Engineer: A phenylalanine sits at the center of this helical site on the protein GrpE, lying against two helices of an 81-residue minibinder.

The target sequence is MTQQEHEKNETEASNGSVQEDVSSGHESIFNQTSTETKNAAEDVAVEIDPVEKLQTELQEAKDSWLRSEAENQNLRNRHKKELEDTRLYAVQKFARDVVEAAENLRRGIDSLPPKSEDEDPILTKMREGFESTERSFLQVLEKNGIKYEDPTGAAFDANKHQAMAEQPSDEHPAGTVIQSWTPTWTLNNRLLKPAMVIVSKAGEKKE

The starting binder is SRAQLAAAAYIIAKYVDIIVNPRGYREQIEELEWTVEQMERNAEDGDEDLERLIRALRRRIEVLREWAERAEREERRRRRR

Modelled complex:
């Protein structure tokens, strides 16, 4: 036996300014006098007024349908955007993993002993091969919309760089990228991975 | 393609790993050679940048083998008495 009659939360219906709800409620037009016209001359008064009432109800239904259609369009646009964002995220994660390979290659190059005229020829081959492979890989990345930028010497930009440290510098204005561990990467002109940089600061830390 | 970029990234990461630690390099090099072969078989004709990359990778794997052999001989020399 389930009789759940629910009282709504009828806080007093307010007092808020009577908003447009009254005008959009299709049945709310009862301010017209419905008492005596119904009793005596209903045939005439009711019939003349019903045409205007039906036209009003038709207009309200059209307005409601248009509002619903606008809401549906907004939902479709939002869904489309969410699908595009999901796809973009998956591509970005893949692209980040790929650029990490490029960064590791540069670290491998930088880990080789400094060039020497007396070095073992295989070391020369490896250095040249690393550099050639790096160039070829970067060309393929660029063809796929992945580009890099060396920020050394540029002003620090928090939208493109992540400062790992600050160093006092007499040679650069404060806020200049003086060294870069990794480049800035973009995918289709959107930030993919910020550069990891060292930024100058004024050599003024005294006391 | 994504598959080609993934294969290239894998080869490059493995290449660096072998340089740092060449132990077991022969098996790893054979895997890299197989991977480059798959890249070449699946490459679309006319993609000159990808073809250039594939050639660069093949050559680096050859050099990597030579380097790892050298490093193995050097380690063997240091342990002998």
């Amino acid at each position: 036996m389930t009789q759940q009659e629910h009282e709504k939360n009828e806080t007093e219906a307010s007092n808020g300014s009577v908003q447009e709800d009254v005008s959009s409620g299709h049945e709310s037009i009862f301010n017209q006098t419905s008492t005596e016209t119904k009793n005596a001359a209903e045939d005439v008064a009711v019939e003349i007024d019903p045409v205007e009432k039906l036209q009003t109800e038709l207009q309200e239904a059209k307005d409601s349908w248009l509002r619903s259609e606008a809401e549906n369009q907004n939902l479709r646009n939002r869904h489309k955007k969410e699908l595009e964002d999901t796809r973009l995220y998956a591509v970005q994660k893949f692209a980040r993993d790929v650029v990490e390979a490029a960064e590791n290659l540069r670290r491998g190059i930088d880990s080789l002993p400094p060039k020497s005229e007396d070095e073992d020829p295989i070391l020369t081959k490896m250095r040249e091969g690393f550099e050639s492979t790096e160039r070829s890989f970067l060309q393929v990345l660029e063809k796929n919309g992945i580009k890099y930028e060396d920020p050394t010497g540029a002003a620090f930009d928090a939208n493109k760089h992540q400062a790992m440290a600050e160093q006092p510098s007499d040679e650069h204005p404060a806020g200049t990228v003086i060294q870069s561990w990794t480049p800035t990467w973009t995918l289709n002109n959107r930030l993919l991975k910020p550069a990891m940089v060292i930024v100058s600061k004024a050599g003024e830390k005294k006391e | 393609s994504r598959a080609q970029l993934a294969a290239a990234a894998y080869i490059i990461a493995k290449y660096v790993d072998i340089i740092v630690n060449p132990r077991g390099y022969r098996e790893q090099i054979e895997e890299l050679e197989w991977t480059v072969e798959q890249m070449e078989r699946n490459a679309e004709d006319g993609d000159e940048d990808l073809e250039r990359l594939i050639r660069a990778l093949r050559r680096r794997i050859e050099v990597l083998r030579e380097w790892a052999e050298r490093a193995e001989r050097e380690e063997r020399r240091r342990r002998r008495r």

How do they meet?

Analyst: That residue is target Phe137, touched by binder helices 1 and 3. Residues numbered above 81 here all belong to the target, and the rest to the binder. The structures and every shift in binding are predictions, not measurements.

Engineer: What does Arg70→Asn do in helix 3?

Analyst: It is predicted to destabilize the complex. Arg70 forms a salt bridge with target Asp120, which a short, neutral asparagine cannot replace. That may be the cause, though the variant has no reliable bound structure. Arg70 stays.

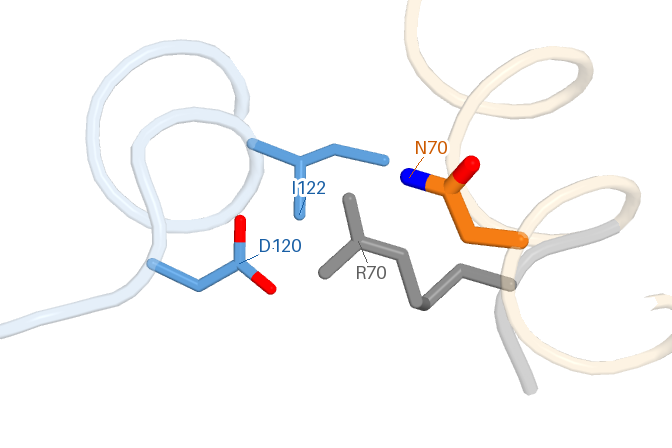
Arg70→Asn is overlaid on the earlier pose near target Asp120 and Ile122, with the old side chain gray, the new one orange and target residues blue. In every panel, a dashed line is a polar contact in that particular model; the text counts only contacts that most of the models share.

Engineer: And Ala9→Tyr, in helix 1?

Analyst: Computed binding goes down. Ala9 just grazes target Val98, Ala101 and Phe137. The tyrosine variant cannot be placed with confidence, perhaps because the ring needs more room than there is, so alanine remains.

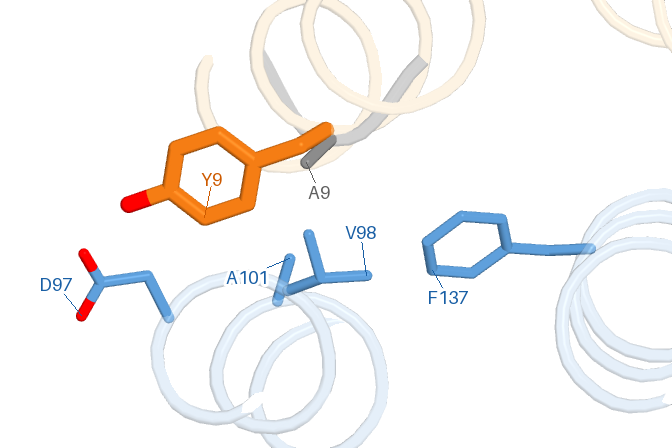
Ala9→Tyr is shown with target Asp97, Val98, Ala101 and Phe137.

Engineer: What about Ala6→Tyr, a turn earlier?

Analyst: Predicted binding is essentially unchanged. Both side chains rest against target Phe94, and the larger one finds no new partner. The starting binder is still the best design so far.

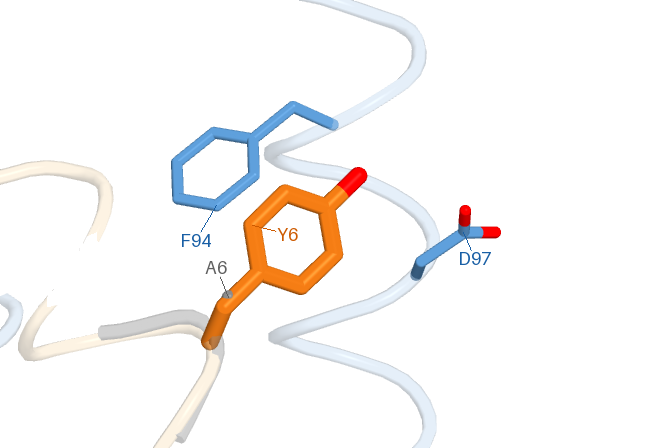
Ala6→Tyr is shown beside target Phe94 and Asp97.

Engineer: How do Asp49→Glu and Ala56→Asn fare together in helix 3?

Analyst: The pair is predicted to stabilize the complex. Asp49 only brushes the target, whereas the longer glutamate lies against Gln139 and Val140 and forms a salt bridge with Lys143. Ala56 skims Thr133 and Ser136, while asparagine hydrogen-bonds to Ser132 and Ser136. Better reach to polar partners plausibly helps, but neither mutation can be credited alone. Both are carried forward.

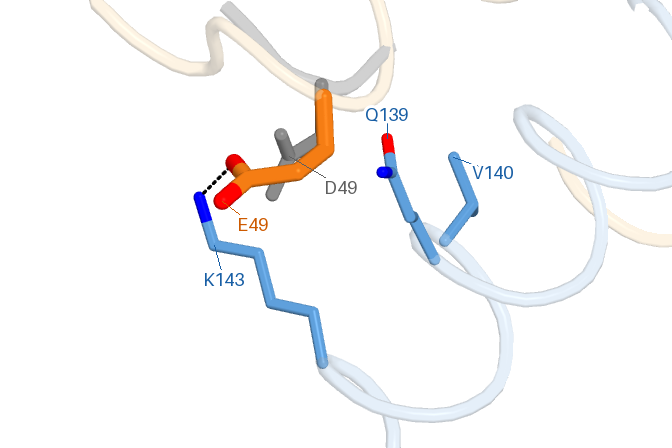
Asp49→Glu is shown with target Gln139, Val140 and Lys143.

Engineer: On that background, what about Leu53→Asn with Arg70→Lys?

Analyst: Computed binding goes down sharply, and neither is kept. Leu53, in helix 3, nestles against target Ser136, Phe137 and Val140, a largely nonpolar patch that should suit an amide poorly. Lysine retains the charge that pairs with Asp120, so I suspect the lost leucine. Still, the two effects are not separated, and no dependable pose emerges.

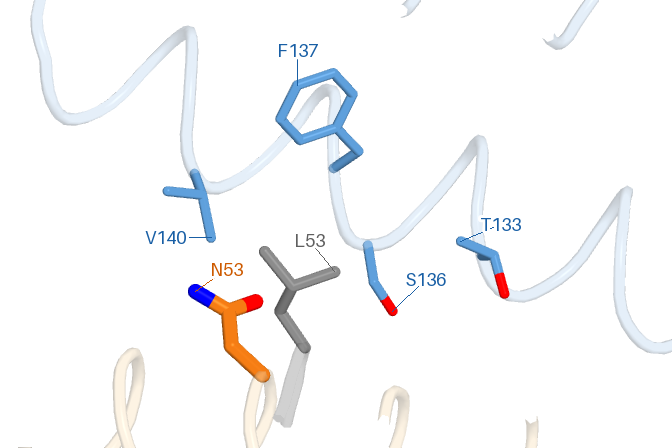
Leu53→Asn is overlaid on the earlier pose near target Thr133, Ser136, Phe137 and Val140.

Engineer: What happens with Ile12→Trp, in helix 1?

Analyst: It is computed to be strongly unfavorable. Ile12 fits among target Leu105, Thr133 and Phe137. Tryptophan is hydrophobic too, but probably too bulky for that space, and the variant's placement is uncertain. Isoleucine stays.

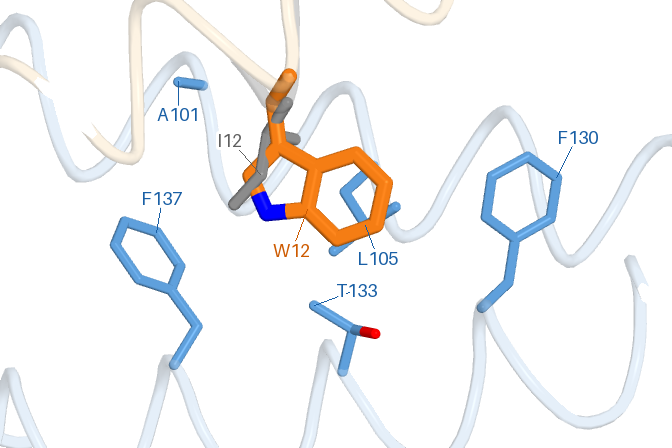
Ile12→Trp is shown among target Ala101, Leu105, Phe130, Thr133 and Phe137.

Engineer: And Ser1→Glu, at the binder's N-terminus?

Analyst: Predicted binding is reduced, so serine remains. Ser1 makes only glancing contact with target Asn144, and glutamate has no lasting partner. The contacts do not explain this result.

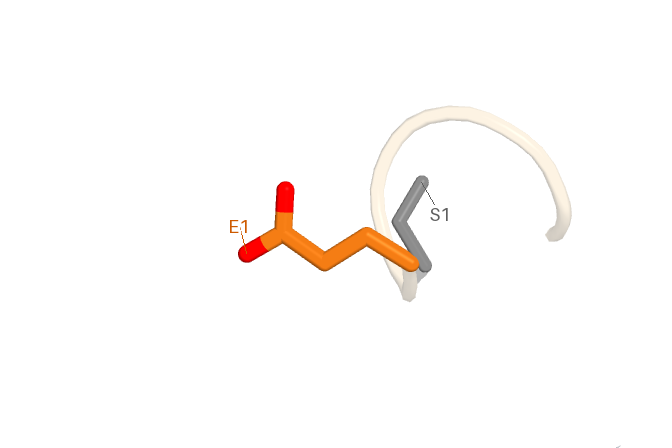
Ser1→Glu is shown with no target residue near enough to draw.

Engineer: What does Leu57→Tyr do in helix 3?

Analyst: It is predicted to destabilize the complex severely and is dropped. Leu57 hardly reaches target Thr133, yet the variant has no trustworthy pose. The ring might crowd the interface or disturb the packing of the binder's own helices.

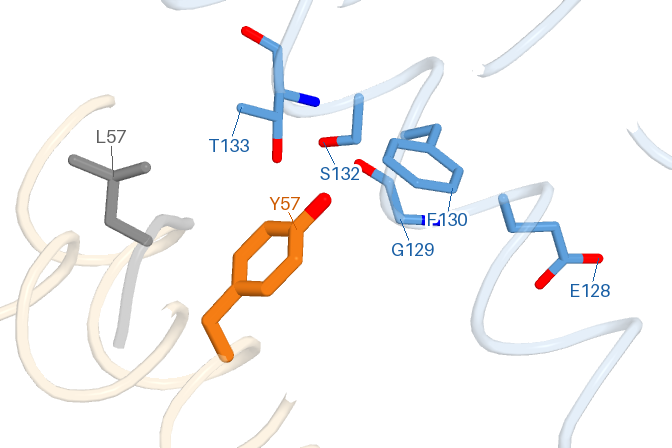
Leu57→Tyr is overlaid on the earlier pose near target Gly129, Phe130, Ser132 and Thr133.

Engineer: How about Ala13→Asn, in helix 1?

Analyst: Computed binding goes up. Ala13 has no consistent contact, while asparagine leans on target Ala101 and hydrogen-bonds to Asn104. Amides both donate and accept hydrogen bonds, so the two asparagines seem well matched. This becomes the best design so far.

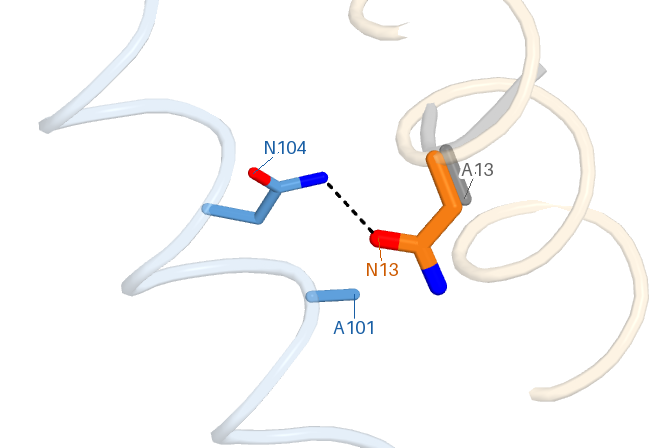
Ala13→Asn is shown with target Ala101 and Asn104.

Engineer: And Ala9→Glu together with Asn13→Val?

Analyst: That combination is predicted to be very harmful. Valine's side chain cannot keep the hydrogen bond to target Asn104, and glutamate would bring a charge beside nonpolar Val98 and Ala101. Either could be responsible, and the bound arrangement is unresolved. Ala9 and Asn13 stay.

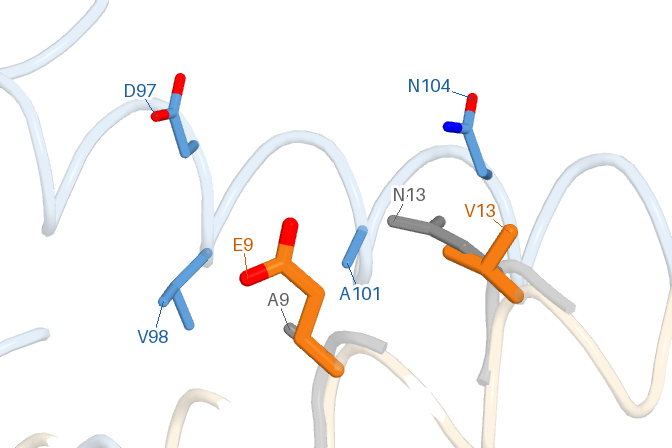
Ala9→Glu and Asn13→Val are shown with target Asp97, Val98, Ala101 and Asn104.

Engineer: What about Val20→Tyr, farther along helix 1?

Analyst: Predicted binding is improved, and the mutation is kept. Valine has no regular target partner, but tyrosine reaches Ser111 and hydrogen-bonds to the backbone of Gly108. Glycine leaves its backbone accessible, which may suit a long side chain tipped with a hydroxyl. The gain comes although binder Val63 loses contact with target Met126.

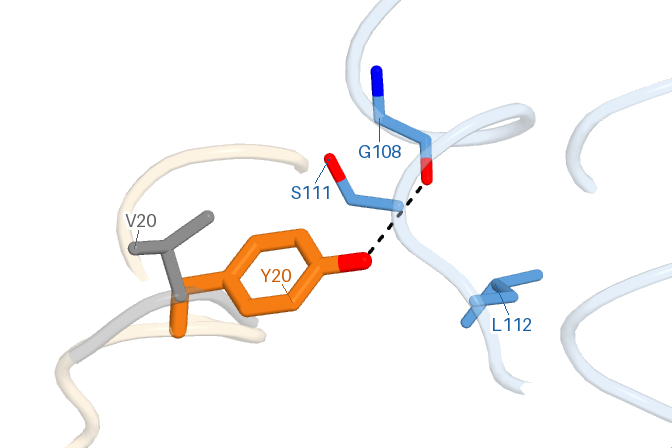
Val20→Tyr is shown with target Gly108, Ser111 and Leu112.

Engineer: And Leu64→Met, in helix 3?

Analyst: It is predicted to be harmless, with no clear gain. Neither side chain engages the target steadily, though binder Val63 regains its contact with Met126. Leu64 is retained.

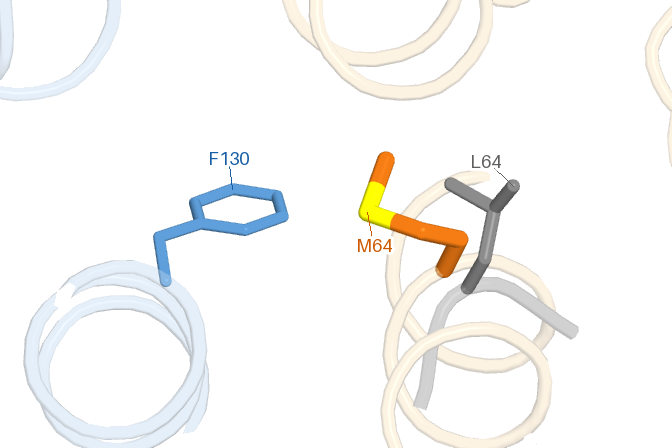
Leu64→Met is shown near target Phe130.

Engineer: What comes of Arg2→Asp with Ile12→Thr, both in helix 1?

Analyst: Predicted binding is greatly reduced, and both are discarded. Position 2 touches target Phe94 either way. Ile12 spans Ala101, Leu105, Thr133 and Phe137, whereas the smaller, more polar threonine keeps only Leu105. Binder Tyr20 also switches its hydrogen bond from Gly108 to Ser111. Lost hydrophobic packing is the likelier cause, but the charge reversal may contribute.

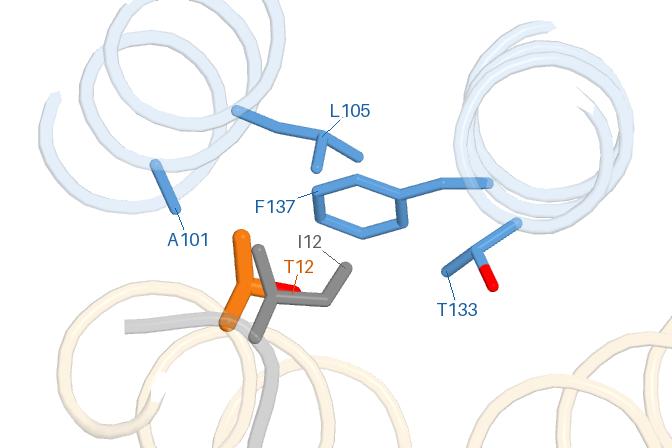
Ile12→Thr is shown with target Ala101, Leu105, Thr133 and Phe137.

Engineer: How does Leu50→Asp fare in helix 3?

Analyst: It is computed to be unfavorable. Leu50 lightly touches target Val140. Aspartate gains a salt bridge with Lys143, but binder Glu49 loses its own bridge to that lysine. The variant apparently trades one bridge for another while giving up a good helix-forming residue, so leucine stays.

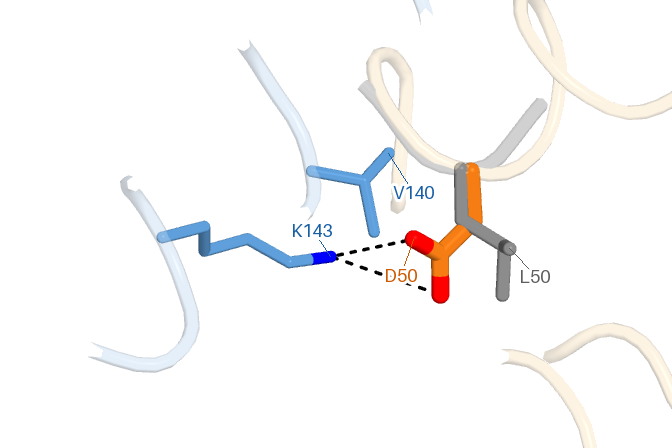
Leu50→Asp is shown with target Val140 and Lys143.

Engineer: And Arg60→Asp, in the same helix?

Analyst: It is predicted to be helpful and joins the best design so far. Arginine lies over target Gly129, while aspartate contacts Phe130 and hydrogen-bonds to Thr133. Helix 1 adjusts too: binder Leu5 gains Val98 and Leu141, Tyr15 takes over from Val16 against Leu105, and Tyr20 loses its bond to Gly108. A smaller side chain may let the whole binder settle differently.

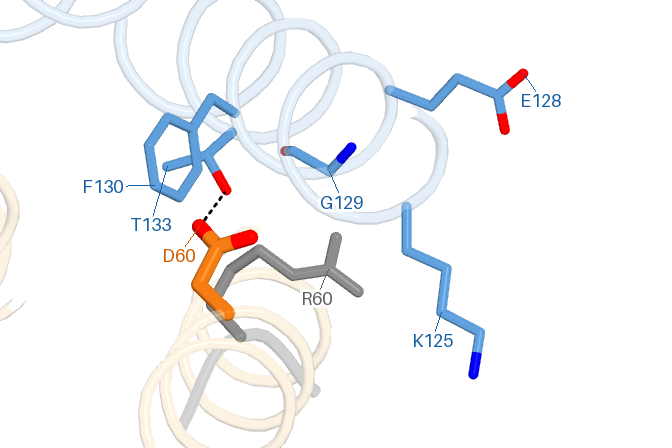
Arg60→Asp is shown with target Lys125, Glu128, Gly129, Phe130 and Thr133.

Engineer: What about Arg52→Tyr, also in helix 3?

Analyst: Computed binding holds about level. Both residues sit against target Ser136, and a hydrogen bond to Gln139 gives way to one with Ser132. Contact with Val98 passes from binder Leu5 to Ala9. These look like even exchanges, and Arg52 stays.

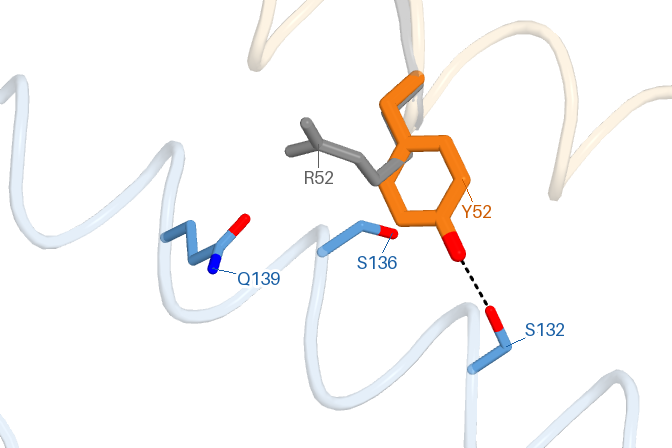
Arg52→Tyr is shown with target Ser132, Ser136 and Gln139.

Engineer: And Asp60→Met with Glu66→Asp, along that helix?

Analyst: Predicted binding is about unchanged, so neither is adopted. Methionine gives up the hydrogen bond but covers target Gly129, Phe130 and Thr133. The shorter Asp66 loses the salt bridge to Lys125 and most of the contact with Ile122. Binder Tyr20 and Leu57 gain packing, while Leu5 and Tyr15 lose some. Gains and losses may cancel, and position 60 does not seem to require a negative charge.

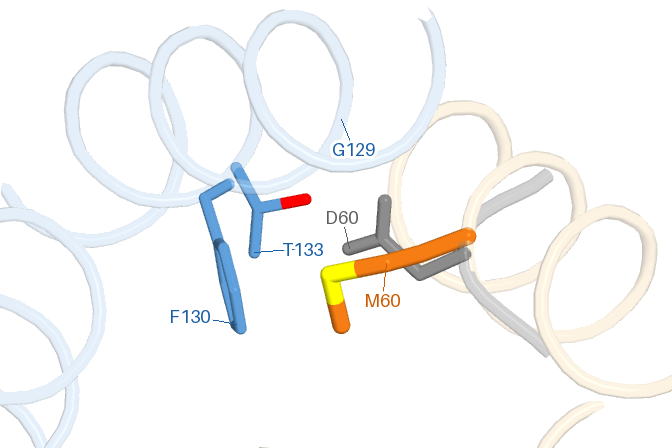
Asp60→Met is shown with target Gly129, Phe130 and Thr133.

Engineer: Which design comes out best overall?

Analyst: The one carrying Ala13→Asn, Val20→Tyr, Asp49→Glu, Ala56→Asn and Arg60→Asp. Its predicted binding is greatly improved over the start, and its interface is modelled with confidence, with Tyr20 hydrogen-bonded to target Ser111.

Its sequence is SRAQLAAAAYIINKYVDIIYNPRGYREQIEELEWTVEQMERNAEDGDEELERLIRNLRRDIEVLREWAERAEREERRRRRR

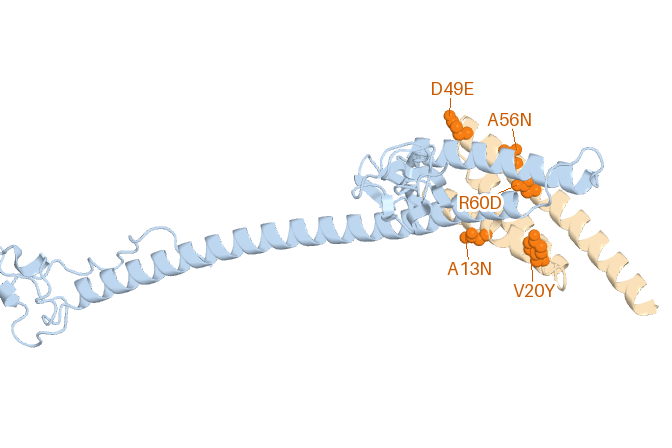
The whole final complex is shown with the target pale blue, the binder pale orange and the side chains that differ from the start as orange spheres.

Engineer: So what does this target want from a binder?

Analyst: The predictions favor a hydrophobic center of medium-sized aliphatic side chains, with binder Ile12 and Leu53 against target Phe137. Leu5 covers Phe94 on one side, while Tyr15, Ile19, Val63 and Trp67 cover the patch around Met126 and Phe130 on the other.

Around that center, they favor polar groups that reach a partner: binder Asn13 to target Asn104, Tyr20 to Ser111, and Asn56 to Ser132 and Ser136. Position 60 appears to suit something smaller than arginine that touches Phe130 and Thr133. Complementary charges line the edges, with Asp47 and Glu49 facing Lys143, Glu66 facing Lys125, and Arg70 facing Asp120.

They disfavor large rings at binder positions 9, 12 and 57, glutamate at 1, aspartate at 50 and asparagine at 70. Polar replacements at 9, 12 and 53, or valine at 13, also look risky, though that evidence comes only from paired mutations.